User: What surface of the target does this binder cover? The target is a DJ-1/PfpI domain-containing protein from Bdelloidea, possibly just one domain of it.

Target: MTKTALVFIANGSEEIEAVTTIDVLRRAEIEVDVVSIEKSGHDAVKCSRNVRVLPDKSLDDIKNTQYDVIVIPGGNDGSKAMANSSEVGQILTKHYQDGKIVAAICAGPRALLSHKIGVDHKHTITCYPSVRKEFTDGEPYKLDNPDNPVCHSRHTGKGDTEEKEHHLVTSQGPGTTMVFALKLIELLKGKDEATKVKDGLLV

Starting minibinder: SDAELAADKREQDRLLKQIYAIMKKIEALEKKEKKSKKKSGKKKYKKQADAFEKELAALRKEFRKVKERYLARAVAAQ

A model of the two together, with the target as the first chain:
């Protein structure tokens, strides 16, 4: 079965993180939908450094679509927009509970916290260094070793009647986006495919 | 309504406090089990932790129900 990904974008999203993730996942033949959370749905999004990105779809277009991975890019304003969108929250919650991968990079983990994704499992995450302080109150997540550029956290509950694993994948910022995207390929299509894409990218 | 959203938010926070408290109890018991030098002590701590794991599973199920209801109402209100 072809693997599928949703990459959210909003005005103020970090375009290195968004575009690199899209590109690298597509090199692994993962079907990627670039989805705008803006009310203007299909209009170009103005990213944090003024690169304009045209979405593939709007939220309305994908409200009944399930993906193998959901990706939240960073960007200060973009990540706040994601954190404040109840529709994004509903999509993230459903995918997380269904055992799909929920992934966020840089400031993107703000949306995980705001929508309480996996807080009842107390996952380990990473994020952009200056954002780490936002996760100290109540310790909803464990903060990973800052030397690790990418963090894959999974939970399998003891005594839990559900057999699904729950997955969060997080990373630190623009400079770690390649490692982040390659980790997603590894989880979705295996280590050999991730290595093939990595080698082709000269990374 | 705003009142329903506020009530769901408060219930989520209440359940999370209970979840975190139970998780801390389980963690403490698992540390005691690991440090125990006798099989009887290990069995005692494991049995106690398993009982809390069942309670935790029930709390997580309820938390997910309340969170889903909150989000559905929040979307409808937008």

Advisor: The binder's two helices cover a helical stretch of the target from Ser86 to Gln97, the loop from Lys116 to His121, and Lys158 in another loop. The binder ends at position 78, so all higher numbers belong to the target. Every structure and binding outcome here is computed, not measured.

User: Arg60, in the binder's second helix, hydrogen-bonds to the backbone of target Asp120 and rests against Asp120 and His121. Does Arg60Pro hurt binding?

Advisor: Yes, it hurts predicted binding badly. No reliable bound arrangement emerges. Proline cannot donate that hydrogen bond and probably distorts the helix.

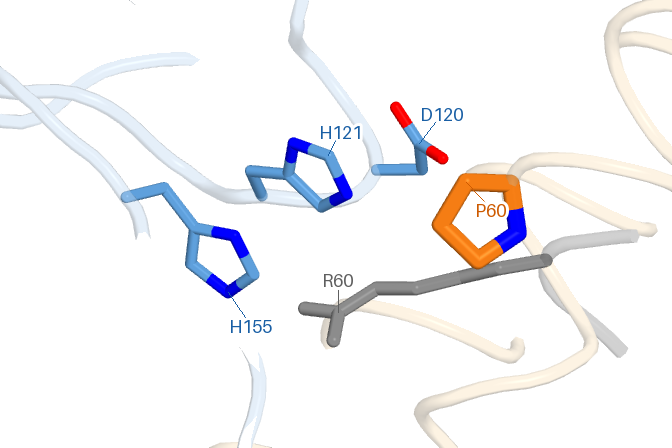
Arg60Pro overlaid near Asp120 and His121, with the old side chain gray, the new one orange and target residues blue. In every panel, a dashed line is a polar contact in that particular model; a bond that most other predictions lack is treated as absent in the text.

User: Phe63 lies against target Lys116, Val119 and Asp120. Could Phe63Tyr give a tighter hold?

Advisor: No, a far looser hold is predicted, and the binder's placement becomes uncertain. The added hydroxyl may lack room or a polar partner.

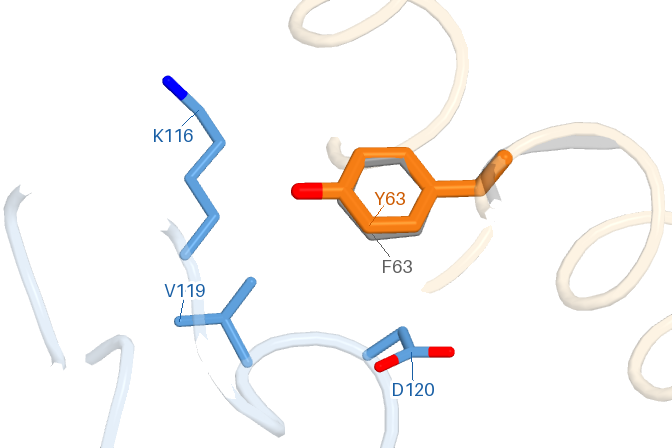
Phe63Tyr overlaid near target Lys116, Val119 and Asp120.

User: Back at Arg60, which meets Asp120 and His121, could Arg60Thr cost some grip?

Advisor: Yes, the predicted grip loosens sharply, with no dependable complex. Threonine is polar but probably too short to reach the target's backbone.

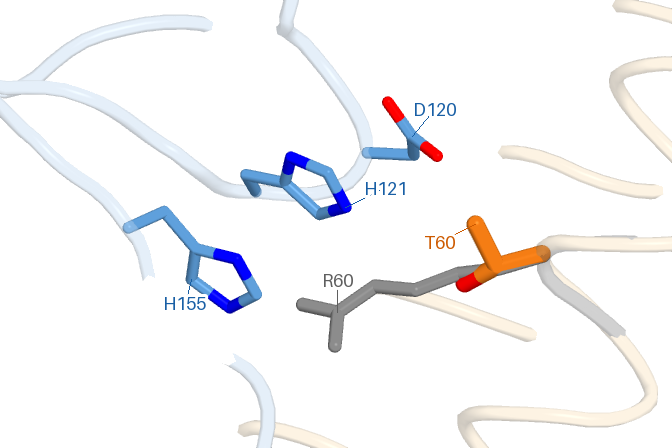
Arg60Thr overlaid near target Asp120 and His121.

User: Val75, late in the second helix, touches target Ser86, Glu87 and Gln90. Does Val75Arg strengthen binding?

Advisor: No, predicted binding gets much weaker, and the fit is unresolved. Despite the nearby glutamate, this spot may suit only a compact side chain.

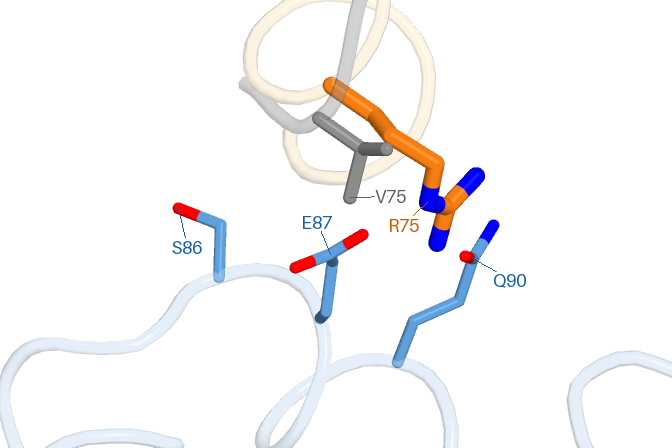
Val75Arg overlaid near target Ser86, Glu87 and Gln90.

User: Leu16, in the first helix, sits against target Val119 and Asp120. Is Leu16Asn expected to enhance or reduce affinity?

Advisor: It is expected to reduce it greatly. The binder has no trustworthy position, perhaps because a polar amide replaces a nonpolar contact with Val119.

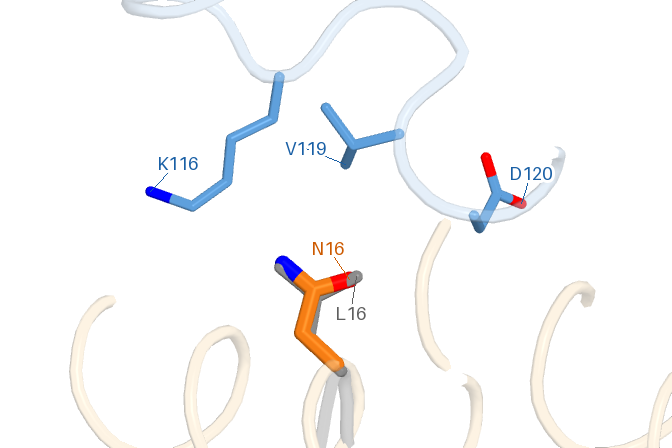
Leu16Asn overlaid near target Val119 and Asp120.

User: What's the verdict on Arg60Leu, replacing the arginine bonded to Asp120's backbone?

Advisor: Unfavorable: much weaker predicted binding, with no clear docking. Leucine offers bulk but no side-chain hydrogen bond, suggesting that packing alone is insufficient here.

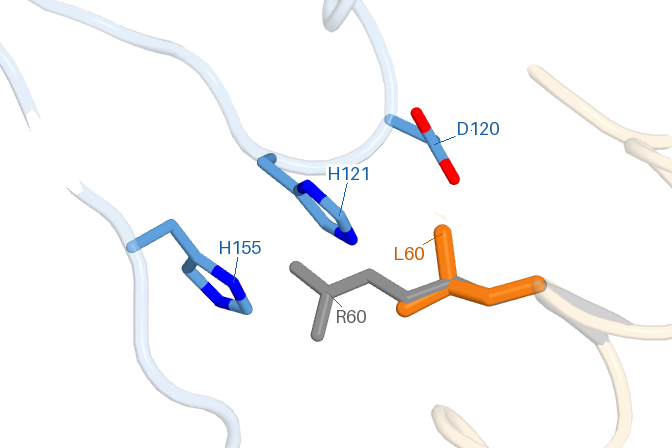
Arg60Leu overlaid near target Asp120 and His121.

User: Lys67, in the second helix, touches target Thr93 and hydrogen-bonds to the backbone of Lys116. Does Lys67Arg hurt binding?

Advisor: No, it helps predicted binding, and this becomes the best design so far. Arginine bonds to the backbone of His115 and leans on His115 and Lys116, although binder Glu68 loses its hydrogen bond to Gln97. The broad guanidinium group may fit this helix end better.

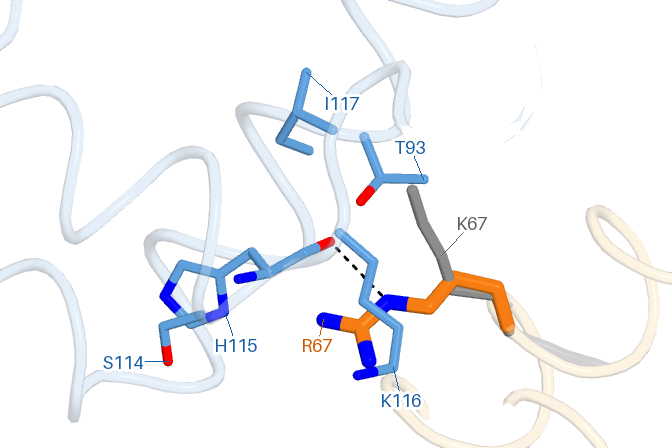
Lys67Arg with target Thr93, His115 and Lys116.

User: With Arg67 kept, Arg64 touches target Gln97 and forms a salt bridge with Glu162. Could Arg64Phe give a tighter hold?

Advisor: No, the predicted hold is far looser, and no convincing complex forms. Phenylalanine cannot pair with an acid, which probably matters here.

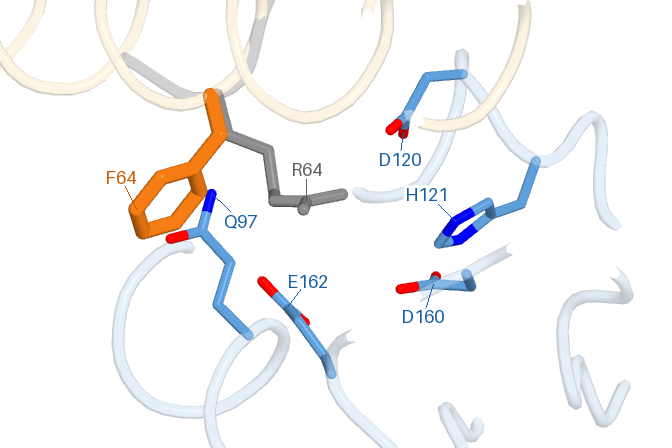
Arg64Phe overlaid near target Gln97, Asp120 and Glu162.

User: Ala21, in the first helix, makes no lasting contact with the target. Could Ala21Ser cost some grip?

Advisor: No, the predicted grip tightens greatly, making this the best design so far. Serine stays off the target too, but binder Ala57 now touches Gly159, and binder Lys61 forms a salt bridge with Asp160. The effect seems indirect, and the contacts don't show how serine causes it.

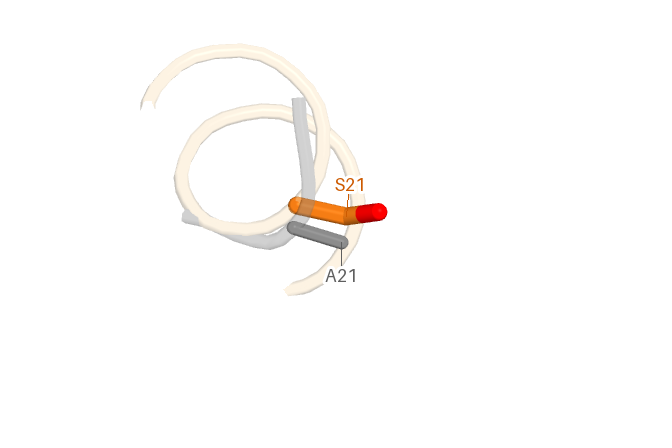
Ala21Ser, with no target residue close enough to draw.

User: Now carrying Arg67 and Ser21, the binder just grazes target Gly159 with Lys54. Does Lys54Arg strengthen binding?

Advisor: No, predicted binding gets much weaker. Arginine makes no stable contact, and the Glu30–Lys158 and Lys61–Asp160 salt bridges vanish, along with Ala57's contact with Gly159. The larger head group may unsettle that target loop.

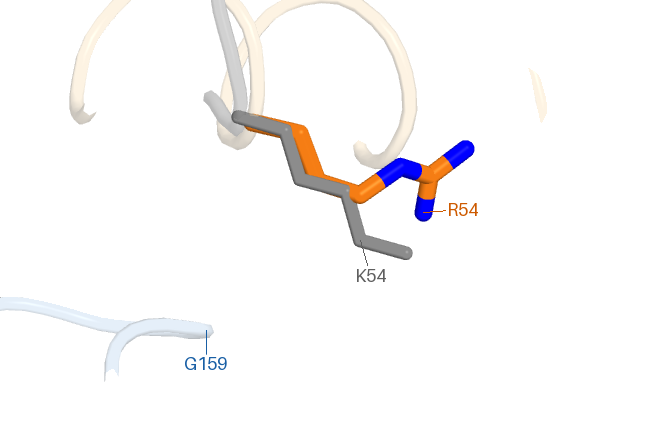
Lys54Arg with target Gly159.

User: Next door, Glu53 rests against target Lys158. Is Glu53His expected to enhance or reduce affinity?

Advisor: A large reduction is expected. Histidine finds no regular partner, the binder shifts, and the Ala57–Gly159 and Lys61–Asp160 contacts disappear. Glutamate's negative charge may help keep the lysine's loop close.

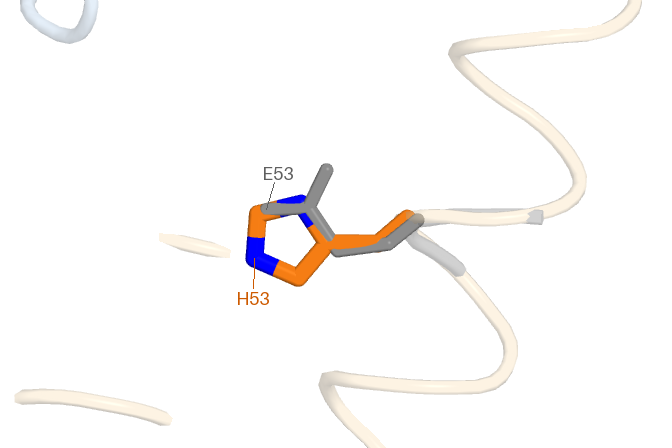
Glu53His, with the old binder laid onto the new pose and no target residue close enough to draw.

User: Arg67 bonds to His115's backbone and touches His115 and Lys116. What's the verdict on Arg67Pro?

Advisor: Unfavorable: far weaker predicted binding, with the placement in doubt. Proline lacks the hydrogen-bonding reach of both lysine and arginine, and likely kinks the helix.

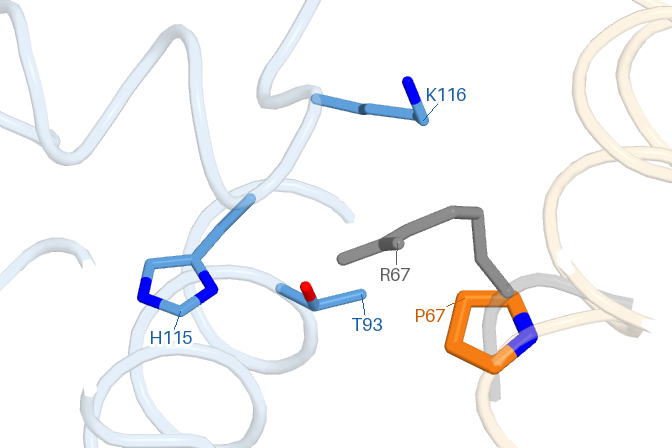
Arg67Pro overlaid near target His115 and Lys116.

User: In the best design so far, Arg64 touches Gln97 and now pairs with target Asp120 and Glu163. Does Arg64Phe hurt binding in this setting?

Advisor: Yes, it hurts predicted binding severely. The ring retains only the Gln97 contact, and Ala57 leaves Gly159. Arg60 gains a salt bridge with Asp120, apparently too little compensation. Both designs with Phe64 suggest that this acidic patch wants a positive charge.

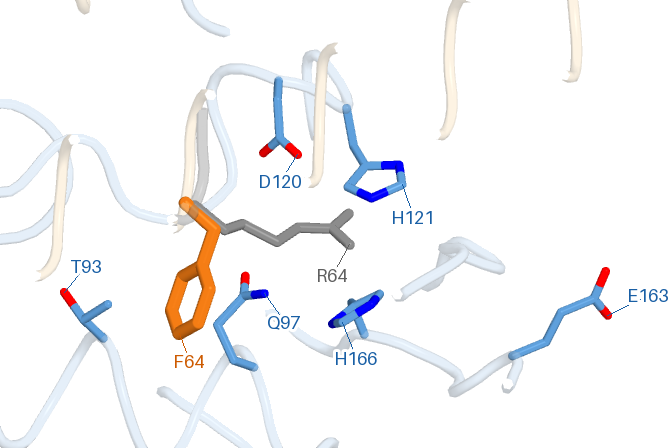
Arg64Phe with target Gln97, Asp120 and Glu163.

User: Arg60 still bonds to Asp120's backbone and touches His121. Could Arg60Ser give a tighter hold?

Advisor: No, a much looser hold is predicted. Serine merely touches Asp120. Binder Leu16 trades Asp120 for Lys116 and Met23 reaches Asp120, but the Gln12–Lys116 and Tyr20–Lys122 contacts go, and Arg67 sits near the like-charged Lys116. All four replacements at position 60 point to a need for arginine's long hydrogen-bond donor.

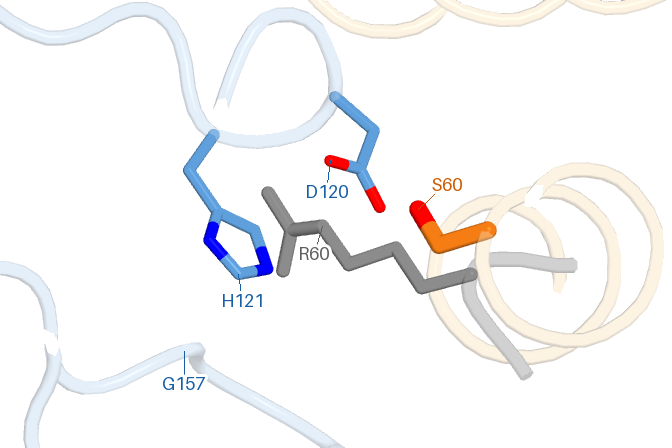
Arg60Ser with target Asp120 and His121.

User: Val75 remains against Ser86, Glu87 and Gln90. Could Val75His cost some grip?

Advisor: Yes, the predicted grip loosens greatly. Histidine hydrogen-bonds to Ser86 and still touches Glu87 and Gln90, so the contacts don't explain the drop. Like arginine, it may be too large or polar here.

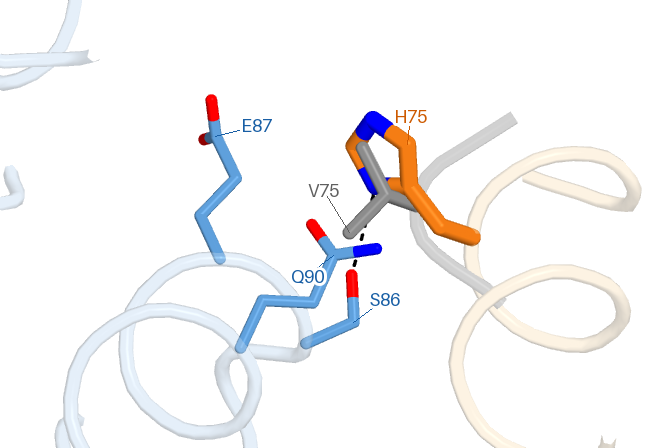
Val75His with target Ser86, Glu87 and Gln90.

User: Tyr20, in the first helix, bonds to the backbone of target Val119 and touches Lys122. Does Tyr20Trp strengthen binding?

Advisor: No, predicted binding gets weaker, though less drastically than in the other losses. Tryptophan keeps both contacts and adds Gly138 and Pro140, while Arg64 replaces Lys61 as Asp160's partner. The bigger ring may nudge the binder into a poorer fit.

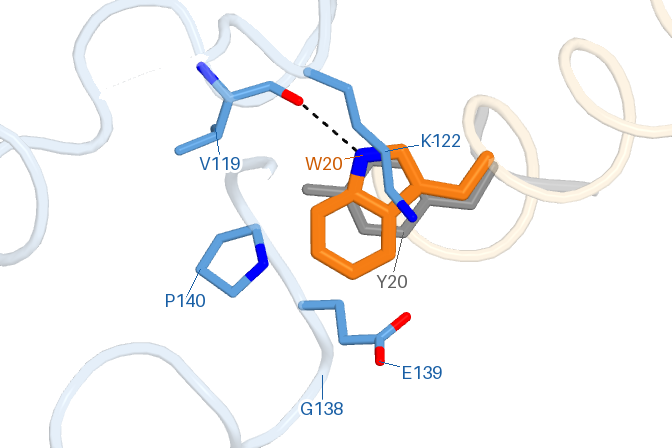
Tyr20Trp with target Val119, Lys122, Gly138 and Pro140.

User: A helical turn along, Met23 lies against target His121 and Lys122. Is Met23Tyr expected to enhance or reduce affinity?

Advisor: It is expected to reduce it sharply. Tyrosine keeps those contacts and bonds to the backbones of Asp120 and His121. Tyr20 reaches Pro140, and Arg60 gains a bond to Lys158's backbone and a salt bridge with Asp160. However, the Glu30–Lys158 and Lys61–Asp160 salt bridges break, and their loss may outweigh the gains.

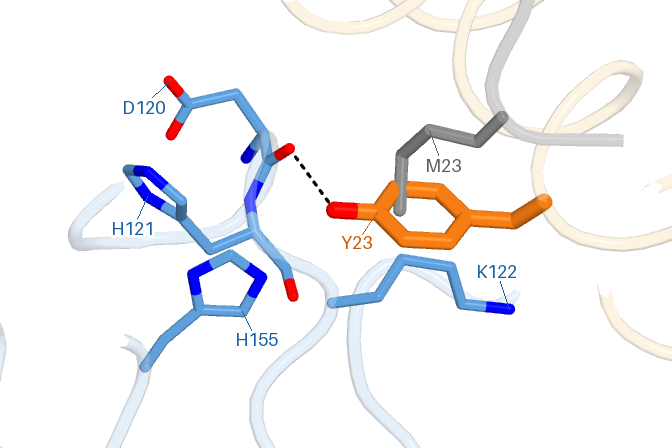
Met23Tyr with target Asp120, His121 and Lys122.

User: Which design is best overall?

Advisor: The one carrying Lys67Arg and Ala21Ser. Its predicted binding is far better than the start's, with a confidently modelled interface.

Final binder: SDAELAADKREQDRLLKQIYSIMKKIEALEKKEKKSKKKSGKKKYKKQADAFEKELAALRKEFRKVRERYLARAVAAQ

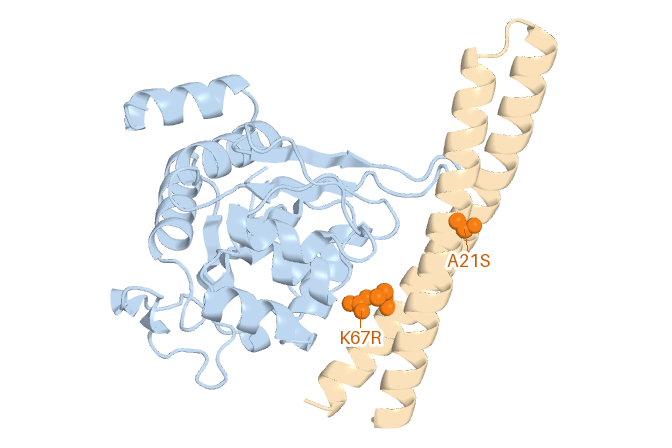
The final complex, with the target pale blue, the binder pale orange and the changed side chains as orange spheres.

User: What does this target want from a binder?

Advisor: The predictions favor nonpolar packing around the target's Lys116–Lys122 loop, from binder Leu16, Ile19, Met23 and Phe63, with hydrogen bonds to the target's backbone from Tyr20, Arg60 and Arg67. They favor matched charges nearby: Arg64 for Asp120 and Glu163, Lys61 for Asp160, and Glu30 and Glu53 for Lys158. Leu71 and a compact Val75 cover the target's helix around Gln90, though positions 19, 30, 61 and 71 are never varied. Away from the interface, serine is preferred to alanine at 21.

They disfavor proline in the second helix, shorter side chains at 60, losing the charge at 53 or 64, added polarity at 16 or 63, and extra bulk at 20, 23, 54 or 75. Extra contacts alone do not ensure better predicted binding, particularly when existing links to the target's Lys158–Asp160 loop are lost.